Engineer: The target is the divalent-cation tolerance protein CutA, from Pseudomonadota: MAVIAVLTNLPDSETAFNLAREVVHLRLAACANVLAPATSFYRWEGREEQATEVPVLIKSTPECYVRLESAIRKLHPYSLPEIIAWPLEGSPAYLRWVEQECQPEGAAVPKP

The starting design is a 71-residue minibinder: NNGGKTQYELNEEAAERMLVVFKAWYEKQRAKILAAYASGEITKGEMDEQLAALQAEYERIQRAIREAVNQ

Predicted starting complex, target first:
């Protein structure tokens, strides 16, 4: 069972909720947690900046990753969104549930 | 912006990154199976079956990642 976490930071709760809802709806993620707001410190175009951001922690699979990243880029308001991923360990039942809920082709349903 | 990259080029880069992450995961799973044999938890026959199944899963997932590039 291969499961990954994906983290992205959104500028506000509305965009975070929309992204979380959509990636789960598309079956590109089993779960997306919209976390408490964070203070981000970074350098951008030669300047040190600070912003409040809303992290979204996504549980998905390697099979879904390419489509998931593409969906995040389309839904994210930034031109250079933070999108990072790493493999997860966890309880076998939870990891199996993540694998079962994710569809590599997205929300496609076979038609008779 | 993405430096003028096409969606195909972005997909290719995403796939390459995920293949690297997933290869590391695969090697870890393989090591667990080998250790289980070395400790006596499983037989050689069981190890061989588990390694073959892991290899087939790895190849299937690699194909799925690469196929998404051509979307």

How does it sit?

Analyst: On two helices. Along the first, binder Ala14, Met18, Val21, Phe22 and Trp25 cover a largely nonpolar target patch formed by Met1, Ala2, Ile4, Pro62, Tyr65, Val66 and Pro87, with polar contacts on either side. The second helix rests against target Pro62, Glu63, Val66 and Arg67. All structures and outcomes here are computed, and none has been checked by experiment.

Engineer: Binder Val21 lies against target Pro87. Would ordering Val21Tyr give me a better binder?

Analyst: No, a worse one is predicted. Tyrosine still touches Pro87, and binder Trp25 gains a hydrogen bond to the backbone of target Met1. The large, polar-tipped ring may fit this spot poorly.

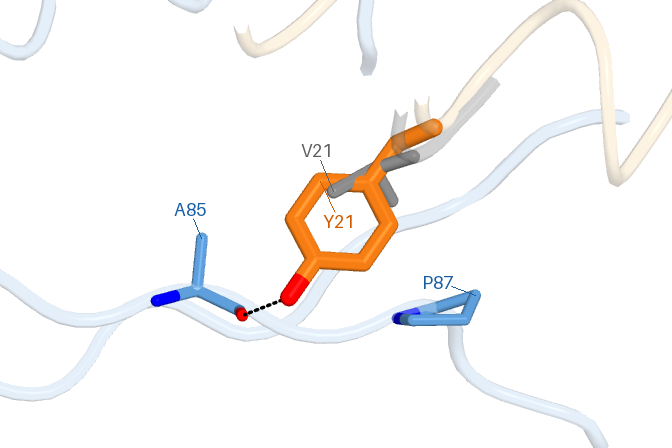
Val21Tyr beside target Ala85 and Pro87, with the old side chain gray, the new one orange and target residues blue. Each close-up shows one of several predicted models, with close polar atoms joined by dashes; only those that persist from model to model count as bonds in the text.

Engineer: Binder Asn2, in the N-terminal loop, has no stable contact. What does Asn2Trp do to affinity?

Analyst: The model leaves it about the same. Tryptophan lies against target Arg73, but a contact from a probably mobile tail may be worth little.

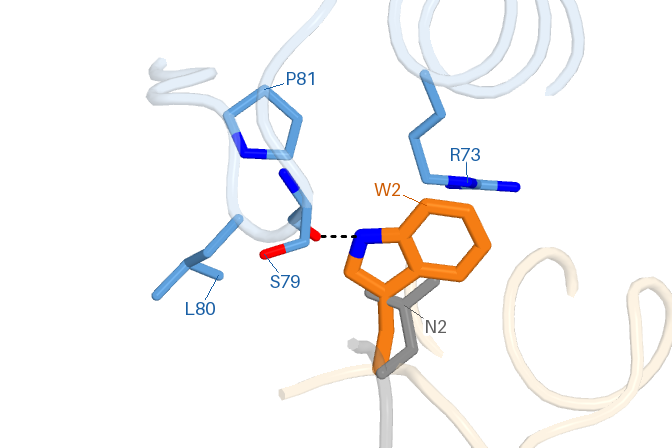
Asn2Trp with target Arg73, Ser79, Leu80 and Pro81.

Engineer: Binder Met18 nestles against target Ile4, Pro62 and Tyr65. Tell me what Met18Val does to affinity.

Analyst: Predicted affinity is essentially unchanged. The shorter valine keeps Pro62 and Tyr65 but loses Ile4, while binder Val21 picks up target Trp86, perhaps compensating.

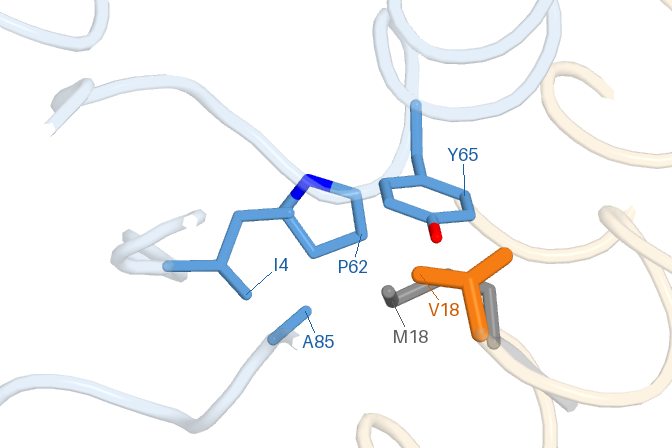
Met18Val among target Ile4, Pro62, Tyr65 and Ala85.

Engineer: Binder Trp25 covers target Met1, Ala2 and Pro87. Is the Trp25Pro variant worse at binding than the parent sequence?

Analyst: No, they're predicted to be comparable. Proline keeps only Pro87, and the salt bridge from binder Lys32 to target Glu89 disappears. Proline also tends to disrupt helices, so the contacts don't explain this tolerance.

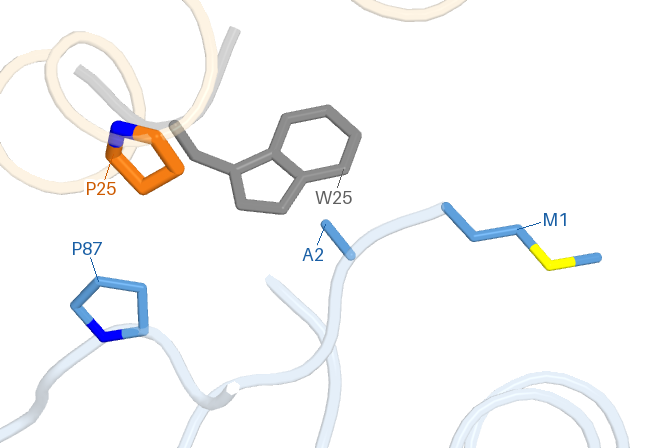
Trp25Pro with target Met1, Ala2 and Pro87.

Engineer: Binder Lys28, further along the first helix, only grazes target Glu89. If we introduce Lys28Phe, should we expect improvement?

Analyst: No, expect no meaningful change. Phenylalanine also just brushes Glu89, and binder Val21 gains a contact with target Trp86. The ring seems to find little to bury against.

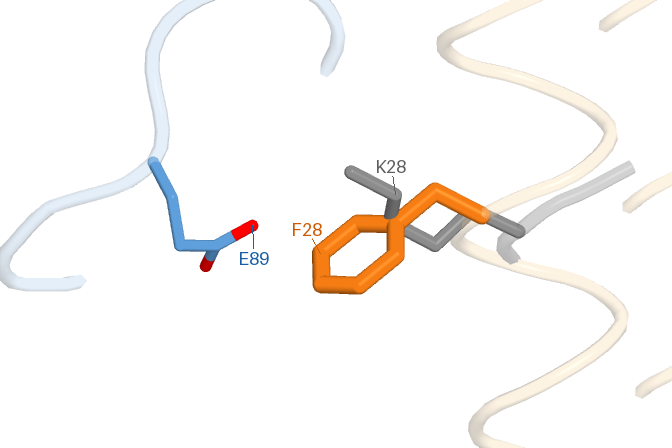
Lys28Phe near target Glu89.

Engineer: The parent sequence is still the starting design, with binder Val21 on target Pro87. Would ordering Val21Ile give me a better binder?

Analyst: Yes, a better one is predicted, and it becomes the parent sequence. Isoleucine has the same partner, Pro87. Its extra carbon probably improves the nonpolar fit without tyrosine's bulk.

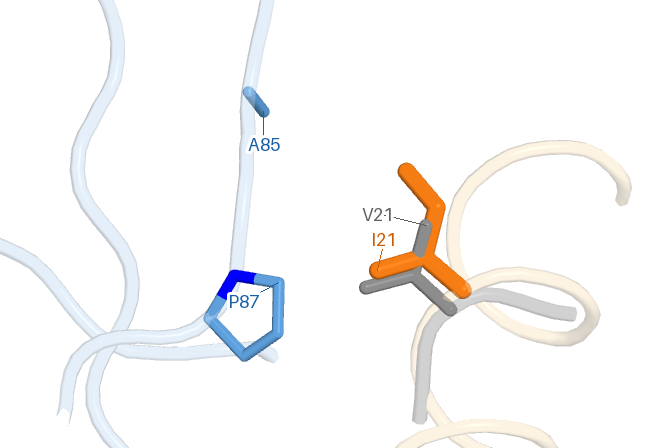
Val21Ile beside target Ala85 and Pro87.

Engineer: Binder Gln7, early in the first helix, hydrogen-bonds to target Ser70. What does Gln7Glu do to affinity?

Analyst: It leaves computed affinity about where it is. Glutamate keeps that bond and adds a salt bridge to target Lys74. Exposed charge pairs often gain little, because water already satisfies both partners.

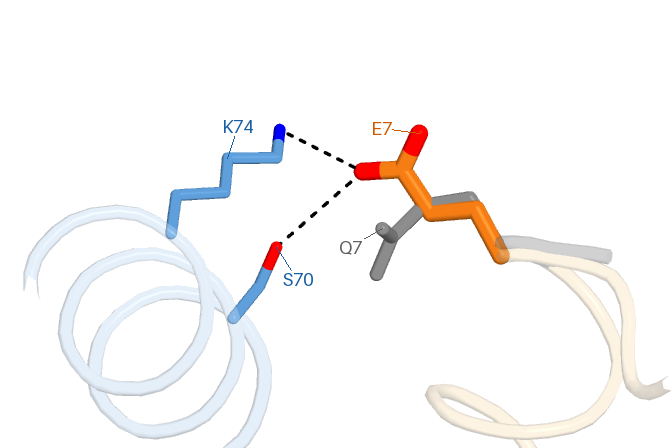
Gln7Glu with target Ser70 and Lys74.

Engineer: Binder Ala15 makes only glancing contact with target Val66. Tell me what Ala15His does to affinity.

Analyst: It lowers predicted affinity sharply. Histidine still only grazes Val66, but contacts shift elsewhere. Binder Phe22 gains target Ile4 and Pro87, and binder Ile61 trades target Glu63 for Ala2. Binder Trp25 loses target Ala2, and binder Ala68 loses target Val66. I infer that the ring lacks room and disturbs how both helices sit.

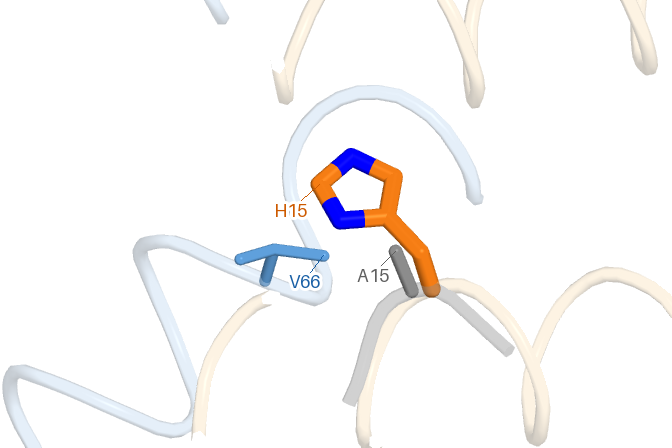
Ala15His near target Val66.

Engineer: Back to binder Lys28, at the fringe of target Glu89. Is the Lys28Leu variant worse at binding than the parent sequence?

Analyst: Yes, it's predicted to be worse. Leucine makes no lasting target contact. Losing a positive charge near Glu89 can't be the whole reason, since phenylalanine is tolerated in the earlier round, and the contacts leave the difference unexplained.

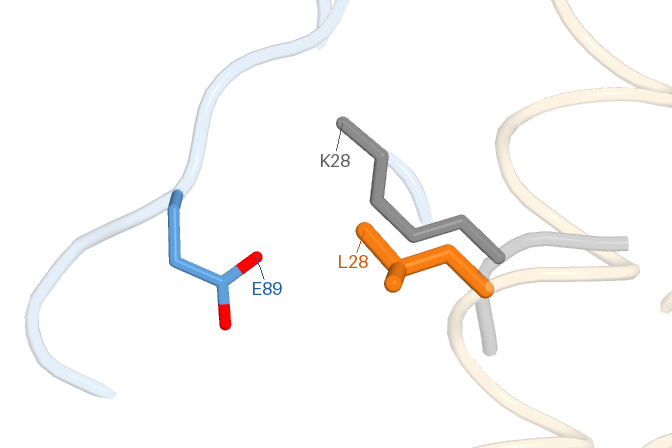
Lys28Leu near target Glu89.

Engineer: Binder Lys32 forms a salt bridge with target Glu89. If we introduce Lys32Arg, should we expect improvement?

Analyst: No, expect much the same binding. Arginine preserves the bridge, so either positive side chain appears to serve. Binder Glu67 also comes near the like-charged target Glu105.

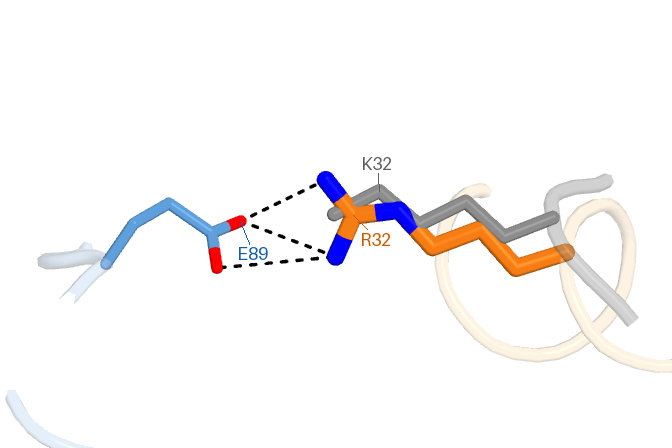
Lys32Arg with target Glu89.

Engineer: On the second helix, binder Ala68 sits against target Val66 and Arg67. Would ordering Ala68Glu give me a better binder?

Analyst: No, the prediction is a worse binder, although glutamate keeps both contacts and forms a salt bridge with target Arg67. Placing a larger, charged group beside nonpolar Val66 may cost more than the bridge returns.

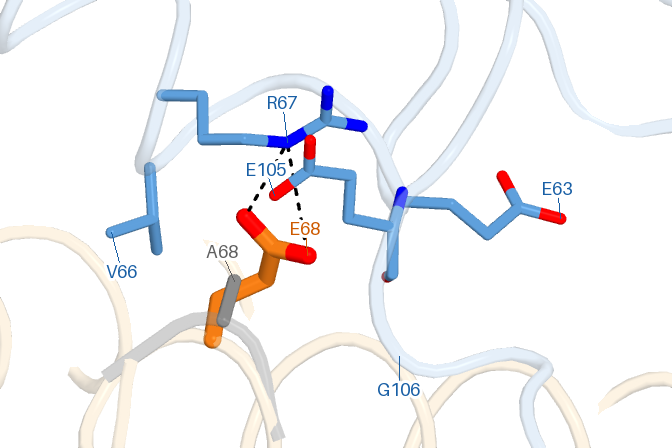
Ala68Glu with target Glu63, Val66, Arg67 and Glu105.

Engineer: Binder Ile61, on the same helix, contacts target Pro62 and Glu63. What does Ile61Leu do to affinity?

Analyst: It reduces it in the model. Leucine keeps both partners and adds target Ala2, while binder Phe22 reaches target Ile4. Those gains don't explain a decline, though isoleucine's branching may fit better against Pro62.

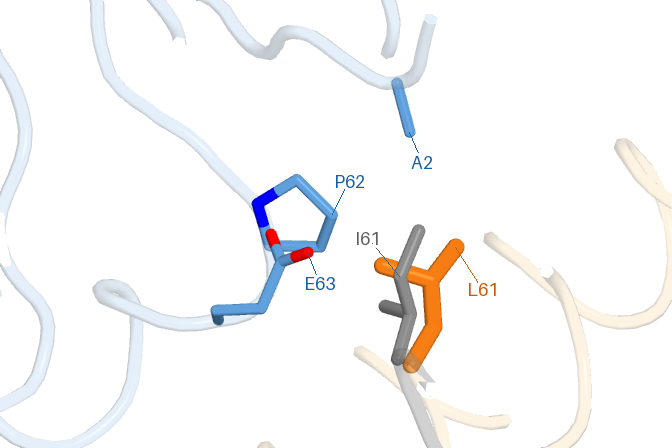
Ile61Leu with target Ala2, Pro62 and Glu63.

Engineer: Binder Lys32 still pairs with target Glu89. Tell me what Lys32Tyr does to affinity.

Analyst: It lowers the predicted affinity. Tyrosine loses the bridge and finds no steady replacement. Alongside the arginine result, this suggests that positive charge helps here, although Trp25Pro loses the same bridge without a net penalty.

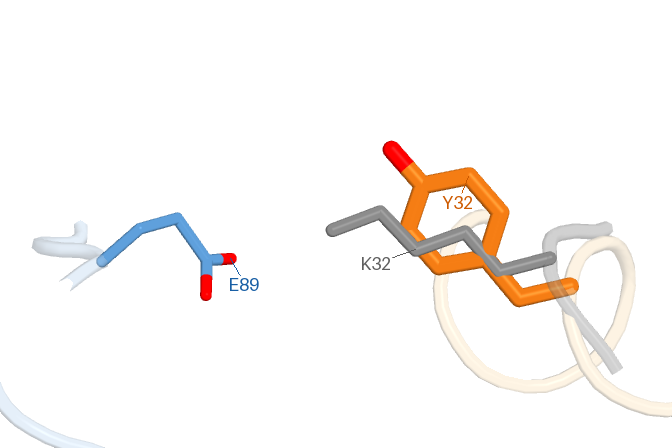
Lys32Tyr near target Glu89.

Engineer: Binder Arg17, in the first helix, forms a salt bridge with target Glu69 but sits near the positive target Arg73. Is the Arg17Val variant worse at binding than the parent sequence?

Analyst: No, the model finds them comparable. Valine has no consistent target contact, so attraction and repulsion vanish together and may roughly cancel.

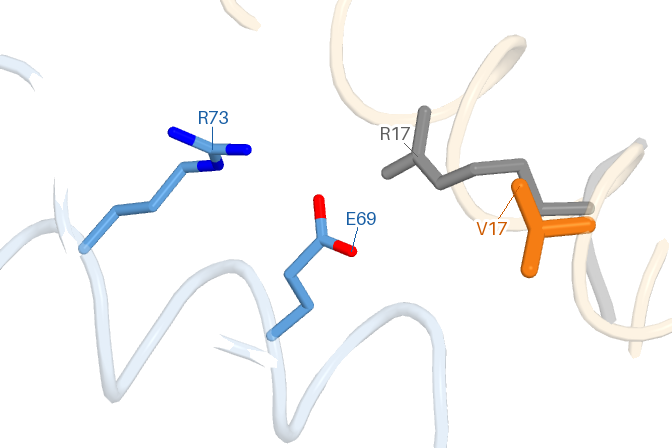
Arg17Val with target Glu69 and Arg73.

Engineer: Return to binder Met18, against target Ile4, Pro62 and Tyr65. If we introduce Met18Phe, should we expect improvement?

Analyst: No, expect a decline. Phenylalanine keeps those partners, and binder Phe22 gains target Met1. However, binder Ala14 loses target Tyr65 and Val66, and binder Ile21 loses target Pro87. The rigid ring probably props the helix away from a site that accommodates methionine or the smaller valine.

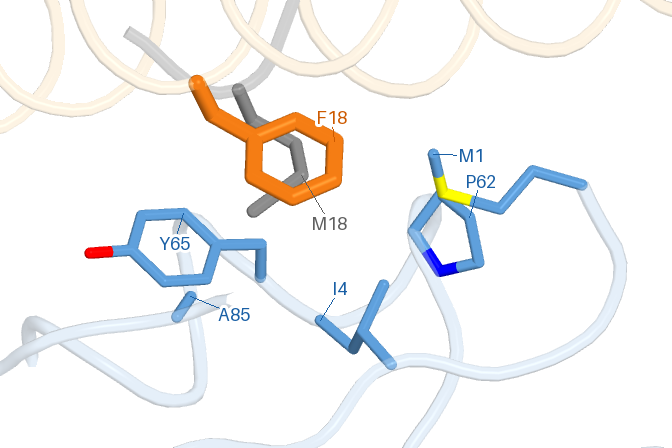
Met18Phe among target Met1, Ile4, Pro62, Tyr65 and Ala85.

Engineer: Binder Ile65, in the second helix, rests on target Pro62. Would ordering Ile65Val give me a better binder?

Analyst: No, an equivalent one is predicted. Valine only skims target Pro62, Glu63 and Val66. Meanwhile binder Phe22 gains target Ile4 and Pro87, and binder Glu57 gains target Met1, which may offset the looser contact.

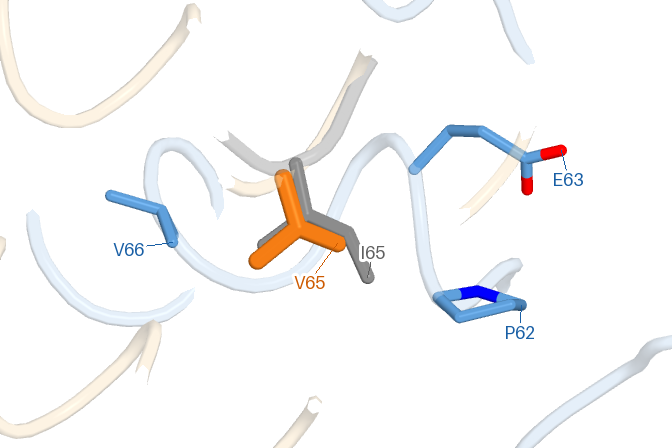
Ile65Val with target Pro62, Glu63 and Val66.

Engineer: Binder Phe22, in the first helix, lies against target Ala2 and Pro62. What does Phe22Met do to affinity?

Analyst: It raises predicted affinity, so the edit joins the parent sequence. Methionine keeps only Pro62, but binder Glu57 now touches target Met1 and hydrogen-bonds to the backbone of target Ala2. The slimmer, flexible side chain plausibly lets the target's N-terminus settle against the second helix.

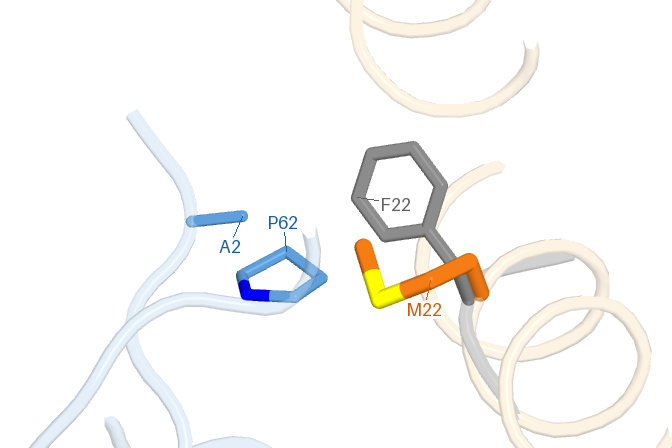
Phe22Met with target Ala2 and Pro62.

Engineer: Which design comes out best overall?

Analyst: The one carrying Val21Ile/Phe22Met: NNGGKTQYELNEEAAERMLVIMKAWYEKQRAKILAAYASGEITKGEMDEQLAALQAEYERIQRAIREAVNQ

It is predicted to bind far better than the starting design, and its interface is modelled with confidence.

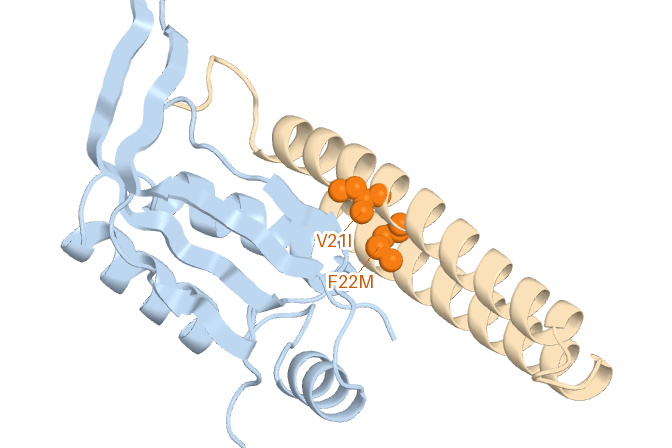
The final complex, with the target pale blue, the binder pale orange and the Val21Ile/Phe22Met side chains as orange spheres.

Engineer: So what does this target want from a binder?

Analyst: The predictions favor well-fitted, non-aromatic hydrophobic side chains at the center. In the binder, that means methionine or valine at 18, isoleucine at 21 against target Pro87, and methionine at 22 against target Pro62. The second helix also meets Pro62, with isoleucine preferred over leucine at 61, and isoleucine or valine at 65. Around target Val66, the best design keeps small alanines at binder positions 14, 15 and 68.

At the edges, the favored design has binder Glu57 hydrogen-bonding to the target's N-terminal backbone, and binder Lys28 and Lys32 both pairing with target Glu89. Arginine also serves at 32. Binder positions 2, 7, 17 and 25 tolerate the substitutions tried.

The predictions argue most strongly against histidine at binder position 15. They also disfavor the rings tried at 18 and 21, leucine at 28, tyrosine at 32 and glutamate at 68. Neither added salt bridge, at 7 or 68, improves computed binding, so fit within the nonpolar patch appears to matter more than extra contacts.